The starting design is a 93-residue minibinder that lays its fourth strand alongside a strand of its target, an AsnC family transcriptional regulator from Pseudomonadota. All structures and outcomes here are model predictions, and none comes from an experiment.

Target: MANATLADHVGLSPSACLRRVAKLRESGVIRKTVAVIDPALVGRPLTAVINLEFHRHGNRYRQDFIKKVRTLEAVRQCYLVTGEVTGVLVLHMRDMAEYTALCETLFDADDNIVWYRTYIATEILKDEVGVAL

Starting binder: SLPPGSSLILGLRITEYNGEPQYRFAAQYSSPDVTAGPTLSTMKSPDGARAELEHLRDQLRAAAEAAGDDAAIAELERLYARNLARIDEEDAQ

Structure prediction before any mutation:
Amino acid sequence: MANATLADHVGLSPSACLRRVAKLRESGVIRKTVAVIDPALVGRPLTAVINLEFHRHGNRYRQDFIKKVRTLEAVRQCYLVTGEVTGVLVLHMRDMAEYTALCETLFDADDNIVWYRTYIATEILKDEVGVAL
Amino acid sequence: SLPPGSSLILGLRITEYNGEPQYRFAAQYSSPDVTAGPTLSTMKSPDGARAELEHLRDQLRAAAEAAGDDAAIAELERLYARNLARIDEEDAQ
């Protein structure tokens, strides 16, 4: 989004918008700028939501898992959550073969994962990142 | 035995990773008006597998009941009993 377009959206002059964005980046409010891309158009039409439970809680038991989710490109989101599950992932993948390989690497190999459950997305109704300003 | 246009899956595949059994489920009910699943899940203990099988059976049964699909309900209960026996057999080893 061009700076002038963003300025119009939030009711600021272009120069005031530039200064505000710079302050937000310095403060850490803006962490990065990204493009939202249709995964199917880049050859990753398979979207899955995965719920899981860890056996032992606490990040000291999850270091390898955390490293893998931060580096694997197919893993788009990963949340530690409250409730009956302890983790939720969103994946964008090429096909079921990639899904199987990721499950082996990320879940089957991790003794701290008790179970995981996969929901294949049949339709993506909303796919927006960030927060409304 | 299912009516035309409907389908039912309650599958269990037991695999091994590093010497430990993993219980892999696939569950789906589909008819023209009602759909449940598809759901894929993996349990790494026999007690977890029994709980998941019951959970999936209950989900599929509710969908088949909403569709009025008595044939699917009967088949579902047969698949449930067969898969429970398979979990028990693996656990006994």
């Amino acid at each position: 989004m061009a700076n002038a377009t963003l300025a119009d959206h939030v009711g600021l002059s272009p120069s005031a918008c530039l200064r505000r964005v710079a302050k937000l980046r310095e403060s850490g409010v803006i962490r990065k700028t990204v493009a939202v891309i249709d995964p199917a158009l880049v050859g990753r039409p398979l979207t899955a939501v995965i719920n899981l439970e860890f056996h032992r809680h606490g990040n000291r038991y999850r270091q390898d898992f955390i490293k893998k989710v931060r580096t694997l490109e197919a893993v788009r989101q990963c949340y530690l959550v409250t409730g009956e599950v302890t983790g939720v992932l969103v994946l964008h993948m090429r096909d079921m073969a990639e899904y199987t390989a990721l499950c082996e690497t990320l879940f089957d190999a991790d003794d701290n994962i008790v179970w995981y459950r996969t929901y294949i997305a049949t339709e993506i109704l909303k796919d927006e990142v960030g927060v409304a300003l | 035995s299912l009516p035309p246009g409907s389908s039912l899956i309650l599958g269990l595949r037991i695999t091994e990773y590093n010497g430990e059994p993993q219980y892999r489920f696939a569950a789906q009910y589909s008819s023209p008006d009602v759909t449940a699943g598809p759901t894929l899940s993996t349990m790494k203990s026999p007690d977890g597998a029994r709980a998941e099988l019951e959970h999936l059976r209950d989900q599929l049964r509710a969908a088949a009941e909403a569709a009025g699909d008595d044939a699917a309900i009967a088949e579902l209960e047969r698949l449930y009993a067969r898969n429970l026996a398979r979990i028990d057999e693996e656990d006994a080893q």

The binder's Leu40, Thr42 and Lys44 make backbone hydrogen bonds with the target's Thr118, Tyr116 and Val114, respectively. At one end of this pairing, the binder's Tyr17, Gln22 and Arg24 gather around the helix carrying target Asp108. Further along, binder Glu52 forms a salt bridge with target Arg117. Every replacement below is made in the binder, on the best design so far, which I call the incumbent.

## Variant 1: Y17F, Q22I

The Y17F and Q22I changes seem to do little to predicted affinity. Phe17 rests on the target's Asp108 and Ala109 as tyrosine does, suggesting that the hydroxyl is dispensable. Ile22 still touches Asp108 but cannot hydrogen-bond to its backbone, and binder Lys44 loses its backbone bond to target Val114 and some packing. The starting design remains the incumbent.

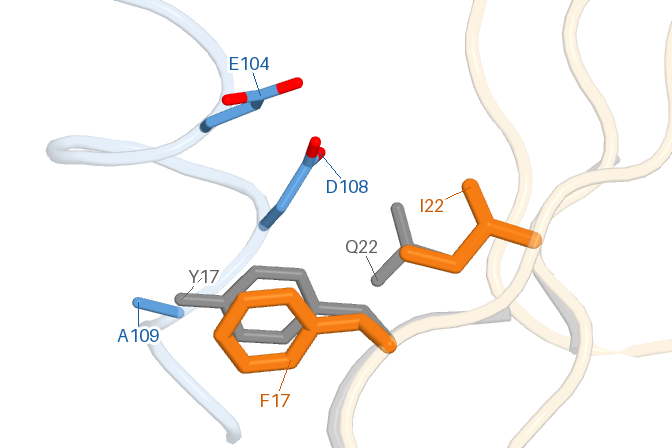
Y17F and Q22I near target Glu104, Asp108 and Ala109, with old side chains in gray, new ones in orange and target residues in blue. In every panel, a dashed line is a polar contact in that particular model; only those that persist from model to model count as bonds in the text.

## Variant 2: Q22E, L40A

With Q22E and L40A, the binder is predicted to bind less readily. Glu22 gives up a hydrogen bond and brings a negative charge close to target Asp108. Ala40 preserves the backbone pairing with target Thr118 but is too short to reach Tyr99. Either repulsion or lost packing could be responsible, and neither replacement is kept.

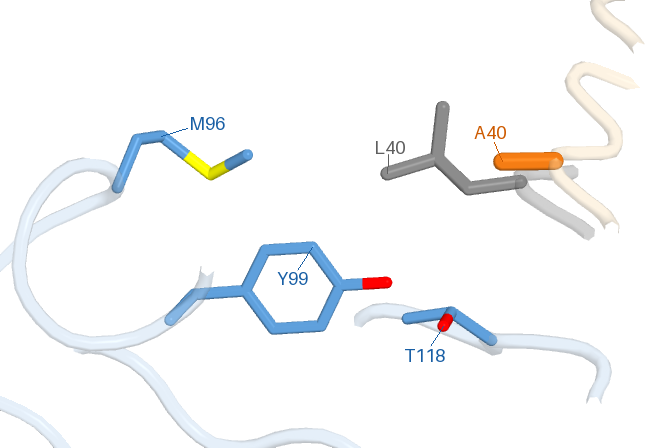
L40A with target Met96, Tyr99 and Thr118.

## Variant 3: T39I

In silico, the T39I variant's affinity improves over the incumbent's. Thr39 lies against target Arg117 only, whereas Ile39 also reaches Tyr119. Isoleucine retains the beta branching that suits a strand, and its larger nonpolar surface probably covers the arginine's aliphatic stem and the tyrosine ring better. This variant becomes the incumbent.

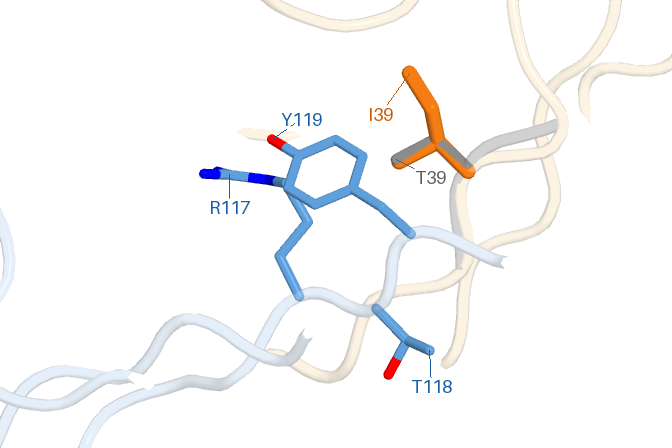
T39I with target Arg117, Thr118 and Tyr119.

## Variant 4: Y17R, T42I, K44L

The variant carrying Y17R, T42I and K44L is expected to associate far less readily. It has no reliable bound arrangement, so only the old contacts can guide us. Thr42 hydrogen-bonds to target Tyr116, and Lys44 donates to the backbone of target Phe107, Asp108, Asp110 and Ile113. Hydrocarbon side chains can do neither job, which may explain the result, although the part played by Arg17 cannot be separated. The set is dropped.

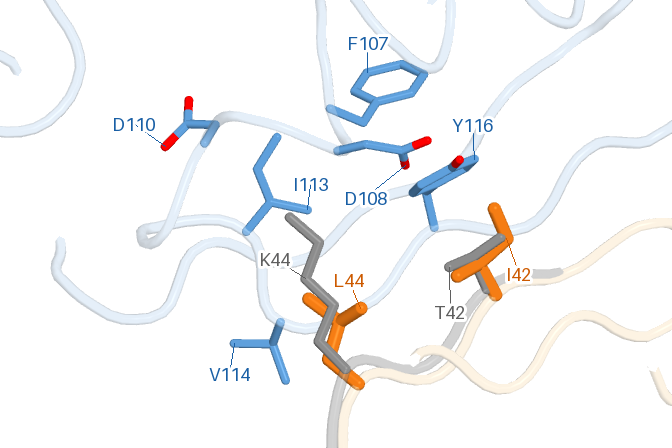
K44L and T42I with target Phe107, Asp108, Asp110, Ile113, Val114 and Tyr116.

## Variant 5: Y17H, S30E, Q93S

Introduced together, Y17H, S30E and Q93S leave computed affinity about where it was. His17 takes over tyrosine's contact with target Asp108 and Ala109, so a smaller ring appears to suffice. Binder positions 30 and 93 have no lasting contact with the target before or after. The incumbent stays.

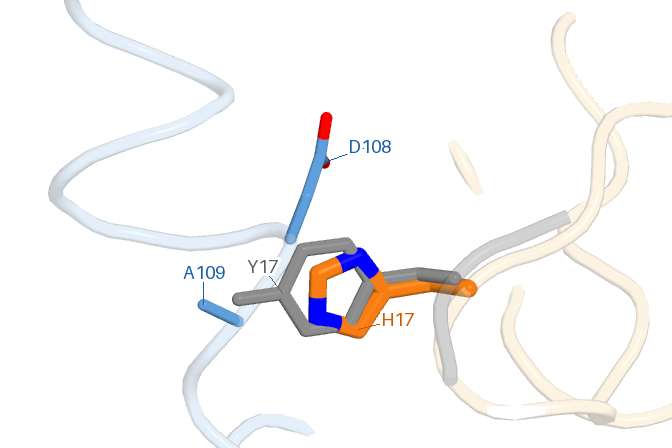
Y17H with target Asp108 and Ala109.

## Variant 6: P38S, I39N, K44R

The P38S, I39N and K44R changes seem to hurt predicted binding badly. Ser38, like proline, only grazes the target. Asn39 leaves Arg117 and Tyr119 for Ile120, giving up the patch that isoleucine covers. Arg44 keeps most of lysine's backbone partners but not Asp108. Elsewhere, binder Thr42 loses its side-chain hydrogen bond to target Tyr116, and Gln22 stops packing against Asp108. The damage may have several sources, and nothing is carried forward.

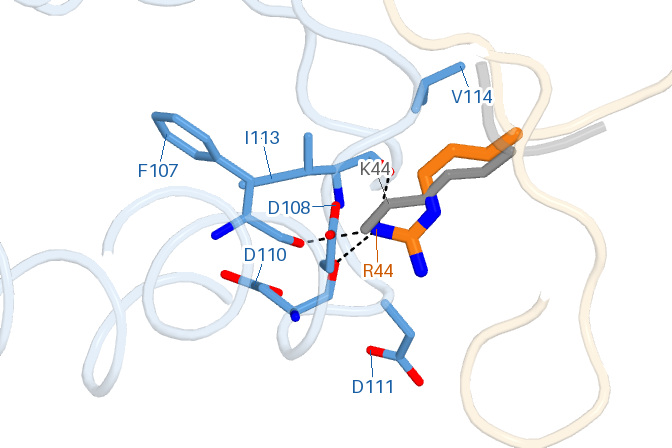
K44R with target Phe107, Asp108, Asp110, Asp111, Ile113 and Val114.

## Variant 7: Q22G, P38A, E52I

With Q22G, P38A and E52I, the binder is modelled as binding far less readily, and no dependable placement on the target emerges. Gly22 has no side chain to offer target Asp108, and Ile52 cannot make glutamate's salt bridge with Arg117. Pro38 hardly contacts the target, though its rigidity could help shape the loop leading into the pairing strand. Any of these might contribute, and all are discarded.

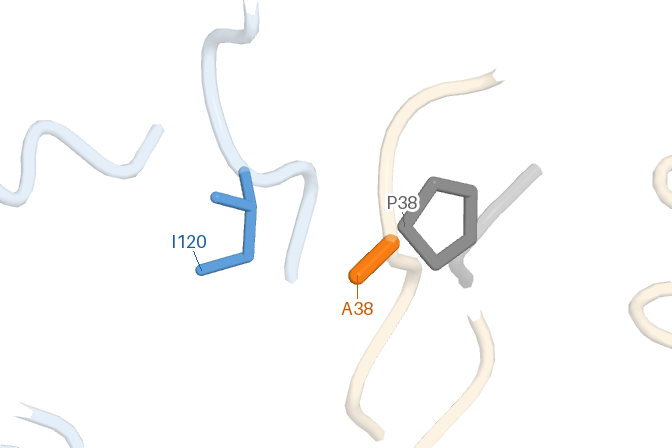
P38A with target Ile120.

## Variant 8: Q93S

In silico, the Q93S variant's affinity is on par with the incumbent's. This is the binder's last residue, and neither glutamine nor serine settles against the target. Exchanging small polar groups on a free end would be expected to matter little, and Gln93 stays.

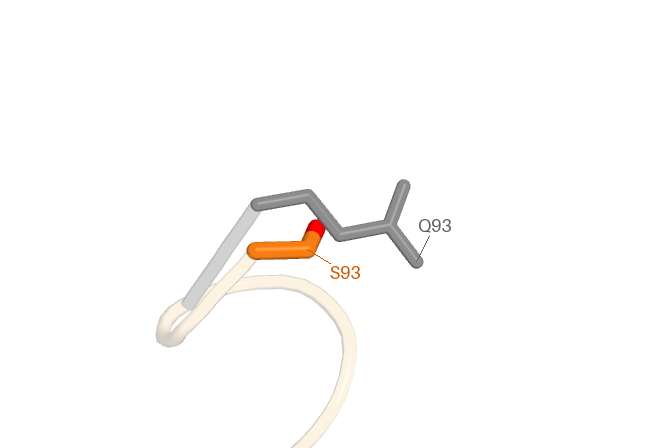
Q93S, with no target residue close enough to be drawn.

## Variant 9: P38V, K44R

The P38V and K44R variant is expected to associate less readily than the incumbent. Val38 only brushes the target's strand, much as proline does. Arg44 still bonds to the backbone of target Phe107, Asp108, Asp110 and Ile113, but its main-chain pairing with Val114 disappears. It also leans on Asp108, while binder Gln22 loses its packing there, which hints at crowding. Both replacements are dropped.

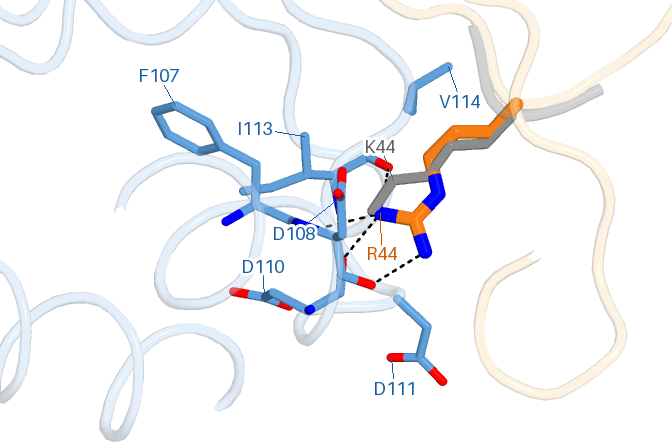
K44R with target Phe107, Asp108, Asp110, Asp111, Ile113 and Val114.

## Variant 10: L40T, E52D

Introduced into the binder, L40T and E52D lower the computed affinity. Thr40 trades leucine's packing on target Tyr99 for a hydrogen bond to it. Asp52 retains the salt bridge with target Arg117 despite its shorter reach. As with Ala40, lost hydrophobic bulk is a plausible cause, though the shorter acid may share the blame. The incumbent stays.

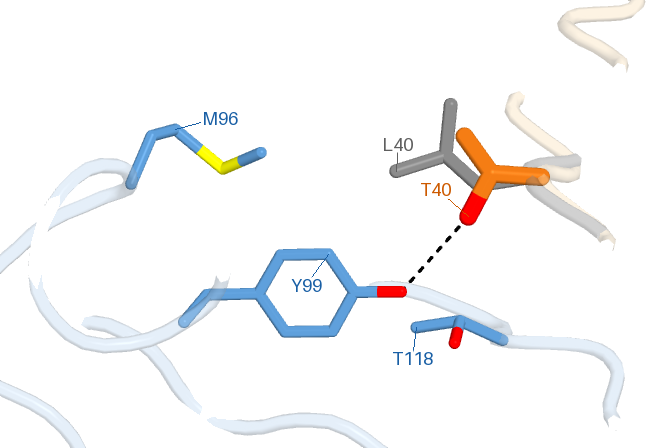
L40T with target Met96, Tyr99 and Thr118.

## Variant 11: K44R

The K44R change, on its own, seems to hurt predicted binding. Arg44 bonds to the same stretch from target Phe107 to Ile113 and packs against Asp108 and Val114, but the backbone bond to Val114 is gone, as is binder Gln22's packing on Asp108. Positive charge alone appears insufficient. My reading is that lysine's compact ammonium group fits among the carbonyls at this helix end better than a broad, flat guanidinium. Lys44 stays.

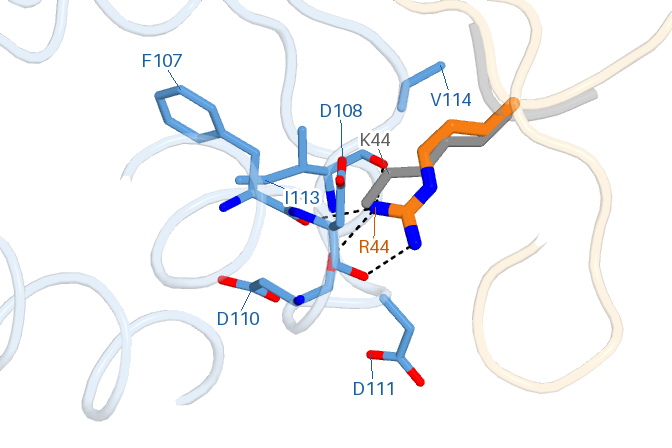
K44R with target Phe107, Asp108, Asp110, Asp111, Ile113 and Val114.

## Variant 12: L40F, H55F

With L40F and H55F, the binder is predicted to bind more readily. Phe40 keeps the backbone bond to target Thr118 while its side chain contacts Met96 and Ile120 in place of Tyr99. On the binder's first helix, His55 only skims target Arg117, whereas Phe55 sits against it. Aromatic rings suit both hydrophobic patches and arginine side chains, so either replacement could supply the gain. Both enter the new incumbent.

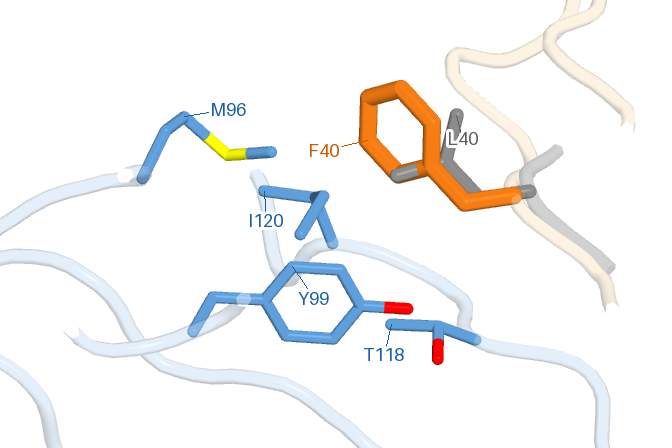
L40F with target Met96, Tyr99, Thr118 and Ile120.

## Variant 13: R86E

In silico, the R86E variant's affinity roughly matches the incumbent's. Position 86 lies on the binder's second helix and makes no persistent target contact with either charge. That probably explains why even a charge reversal passes unnoticed. It is not kept.

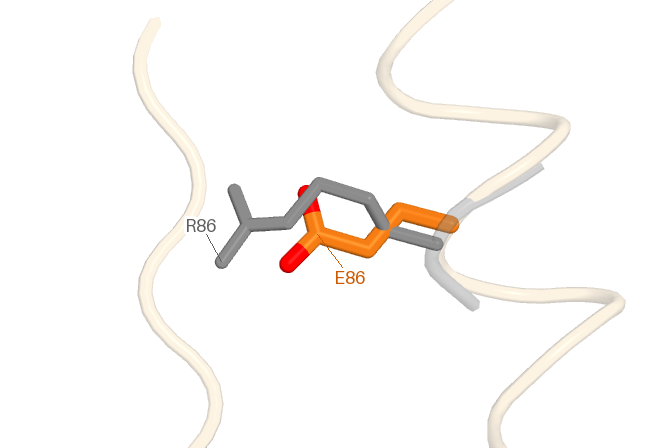
R86E, with no target residue near enough to be drawn.

## Variant 14: N18D, I73V, A81G

The N18D, I73V and A81G variant is expected to associate about as readily as the incumbent. Position 18 is in a binder loop and the others are in the second helix, all without stable target contacts. Glycine generally destabilizes helices, but no such cost shows in the predicted binding. The incumbent is unchanged.

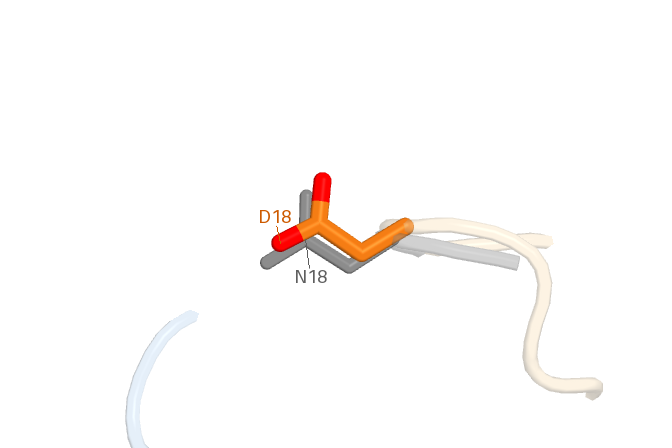
N18D, with no target residue close enough to be drawn.

## Variant 15: T42Q

Introduced into the binder, T42Q sharply reduces the computed affinity. Gln42 still pairs with the backbone of target Tyr116 and packs against that residue, but threonine's side-chain hydrogen bond is lost. So are the bonds from binder Gln22 and Lys44 to the backbones of target Asp108 and Val114. A short, branched side chain with a hydroxyl probably holds the middle of the interface in a way that flexible glutamine cannot. Thr42 stays.

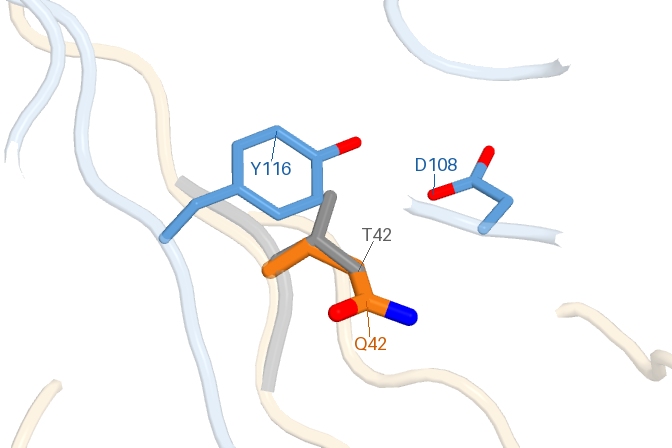
T42Q with target Asp108 and Tyr116.

## Variant 16: Y17R, Q22M, S41A

The Y17R, Q22M and S41A changes seem to help predicted binding. Arg17 preserves the packing on target Asp108 and Ala109 and adds a hydrogen bond to the Asp108 backbone. Met22 gives up glutamine's bond to that backbone but stays in contact, while Ala41 lies against target Arg117 as serine does.

A positive residue should suit this acidic helix end, although no replacement is tested alone. The result also suggests that variant 4's loss owes more to positions 42 and 44 than to Arg17. All three replacements join the incumbent.

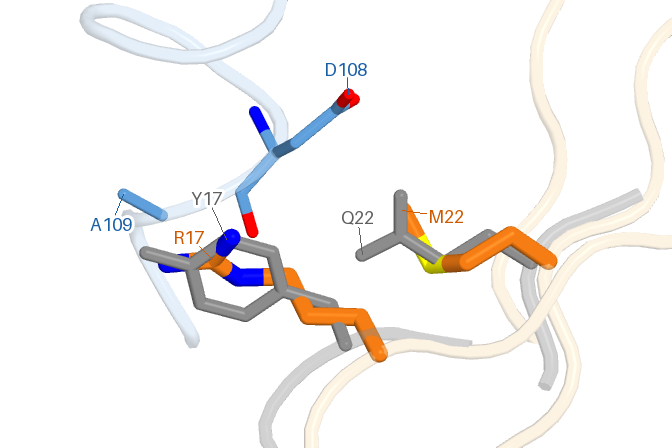
Y17R and Q22M with target Asp108 and Ala109.

## Variant 17: F40L, E54R, I73V

With F40L, E54R and I73V, the binder is modelled as binding much as before. Leu40 returns to target Tyr99, leaving Met96 and Ile120, and positions 54 and 73 make no regular target contact. Either large hydrophobic residue apparently serves at position 40. That points tentatively to Phe55 as the source of variant 12's gain. The incumbent keeps Phe40.

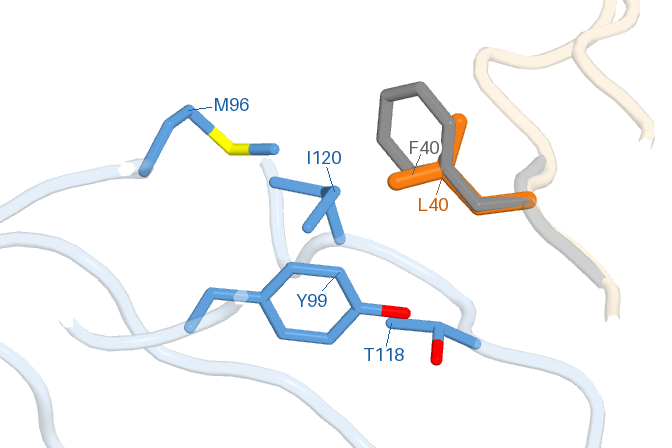
F40L with target Met96, Tyr99, Thr118 and Ile120.

## Variant 18: P38L, K44M

In silico, the P38L and K44M variant's affinity declines. Leu38 gains packing and a backbone hydrogen bond with target Ile120, which proline only grazes. Met44 keeps the Val114 pairing and touches Tyr116, but without an ammonium group it loses the bonds to target Phe107, Asp110 and Ile113. Binder Arg17 also slips off Ala109. These losses probably outweigh the new contacts, and the variant is dropped.

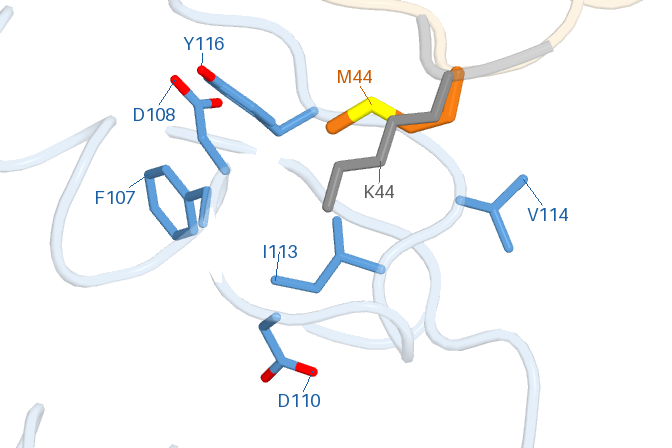
K44M with target Phe107, Asp108, Asp110, Ile113, Val114 and Tyr116.

## Variant 19: F40D, K44R, F55H

The F40D, K44R and F55H variant is expected to associate far less readily. Asp40 contacts and hydrogen-bonds to target Tyr99, but abandons Met96 and Ile120 and puts a charge on a largely nonpolar patch. His55 loses phenylalanine's close contact with target Arg117. Arg44 keeps the Val114 pairing this time and gains a salt bridge with target Asp111, which does not rescue the combination. None of these is kept.

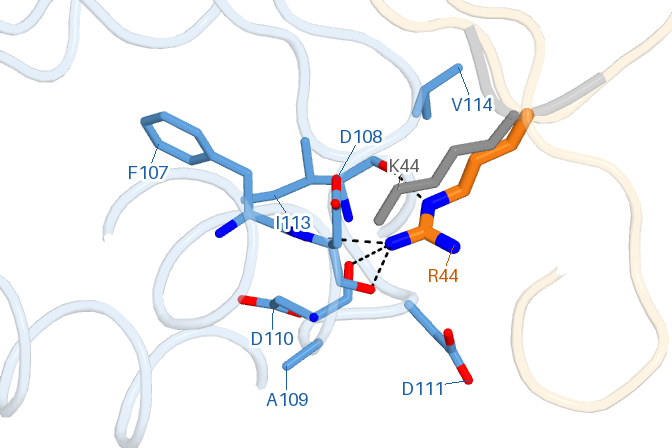
K44R with target Phe107, Asp108, Ala109, Asp110, Asp111, Ile113 and Val114.

## What the predictions favor

The best design overall is variant 16, which carries Y17R, Q22M, T39I, L40F, S41A and H55F. It is predicted to bind far better than the starting design, with a confidently modelled interface.

Final binder: SLPPGSSLILGLRITERNGEPMYRFAAQYSSPDVTAGPIFATMKSPDGARAELEFLRDQLRAAAEAAGDDAAIAELERLYARNLARIDEEDAQ

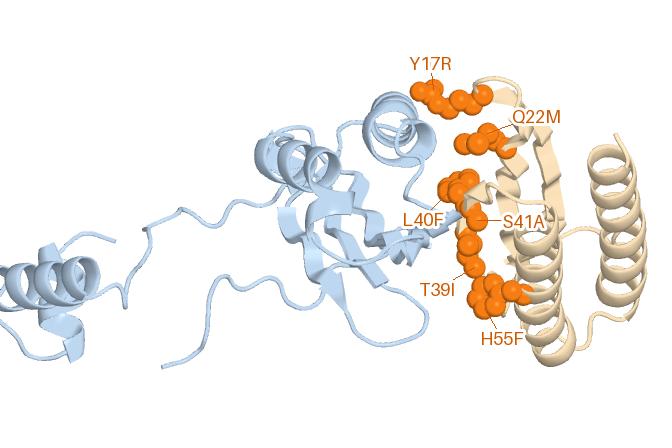
The final complex, with the target in pale blue, the binder in pale orange and side chains that differ from the start as orange spheres.

The predictions favor a binder strand paired with the target from Val114 to Thr118, with threonine at binder position 42 bonding to Tyr116 and lysine at 44 reaching the backbone of Phe107, Asp110 and Ile113. Even polar substitutes, glutamine at 42 and arginine at 44, weaken predicted binding on their own.

Around that core, they favor nonpolar cover: isoleucine at 39 over target Arg117 and Tyr119, leucine or phenylalanine at 40 toward Tyr99 or Met96 and Ile120, and probably phenylalanine at 55 against Arg117. Near target Asp108 there is more freedom, with Arg17 and Met22 part of the best combination. The salt bridges from binder Arg24 to Asp108 and Glu52 to Arg117 persist, as does Met43's contact with Trp115, though none is tested in isolation.

On the evidence of combined replacements, avoid small or polar residues at 40, an acid or glycine at 22, and an uncharged side chain at 44. The changes tried away from the interface make little predicted difference.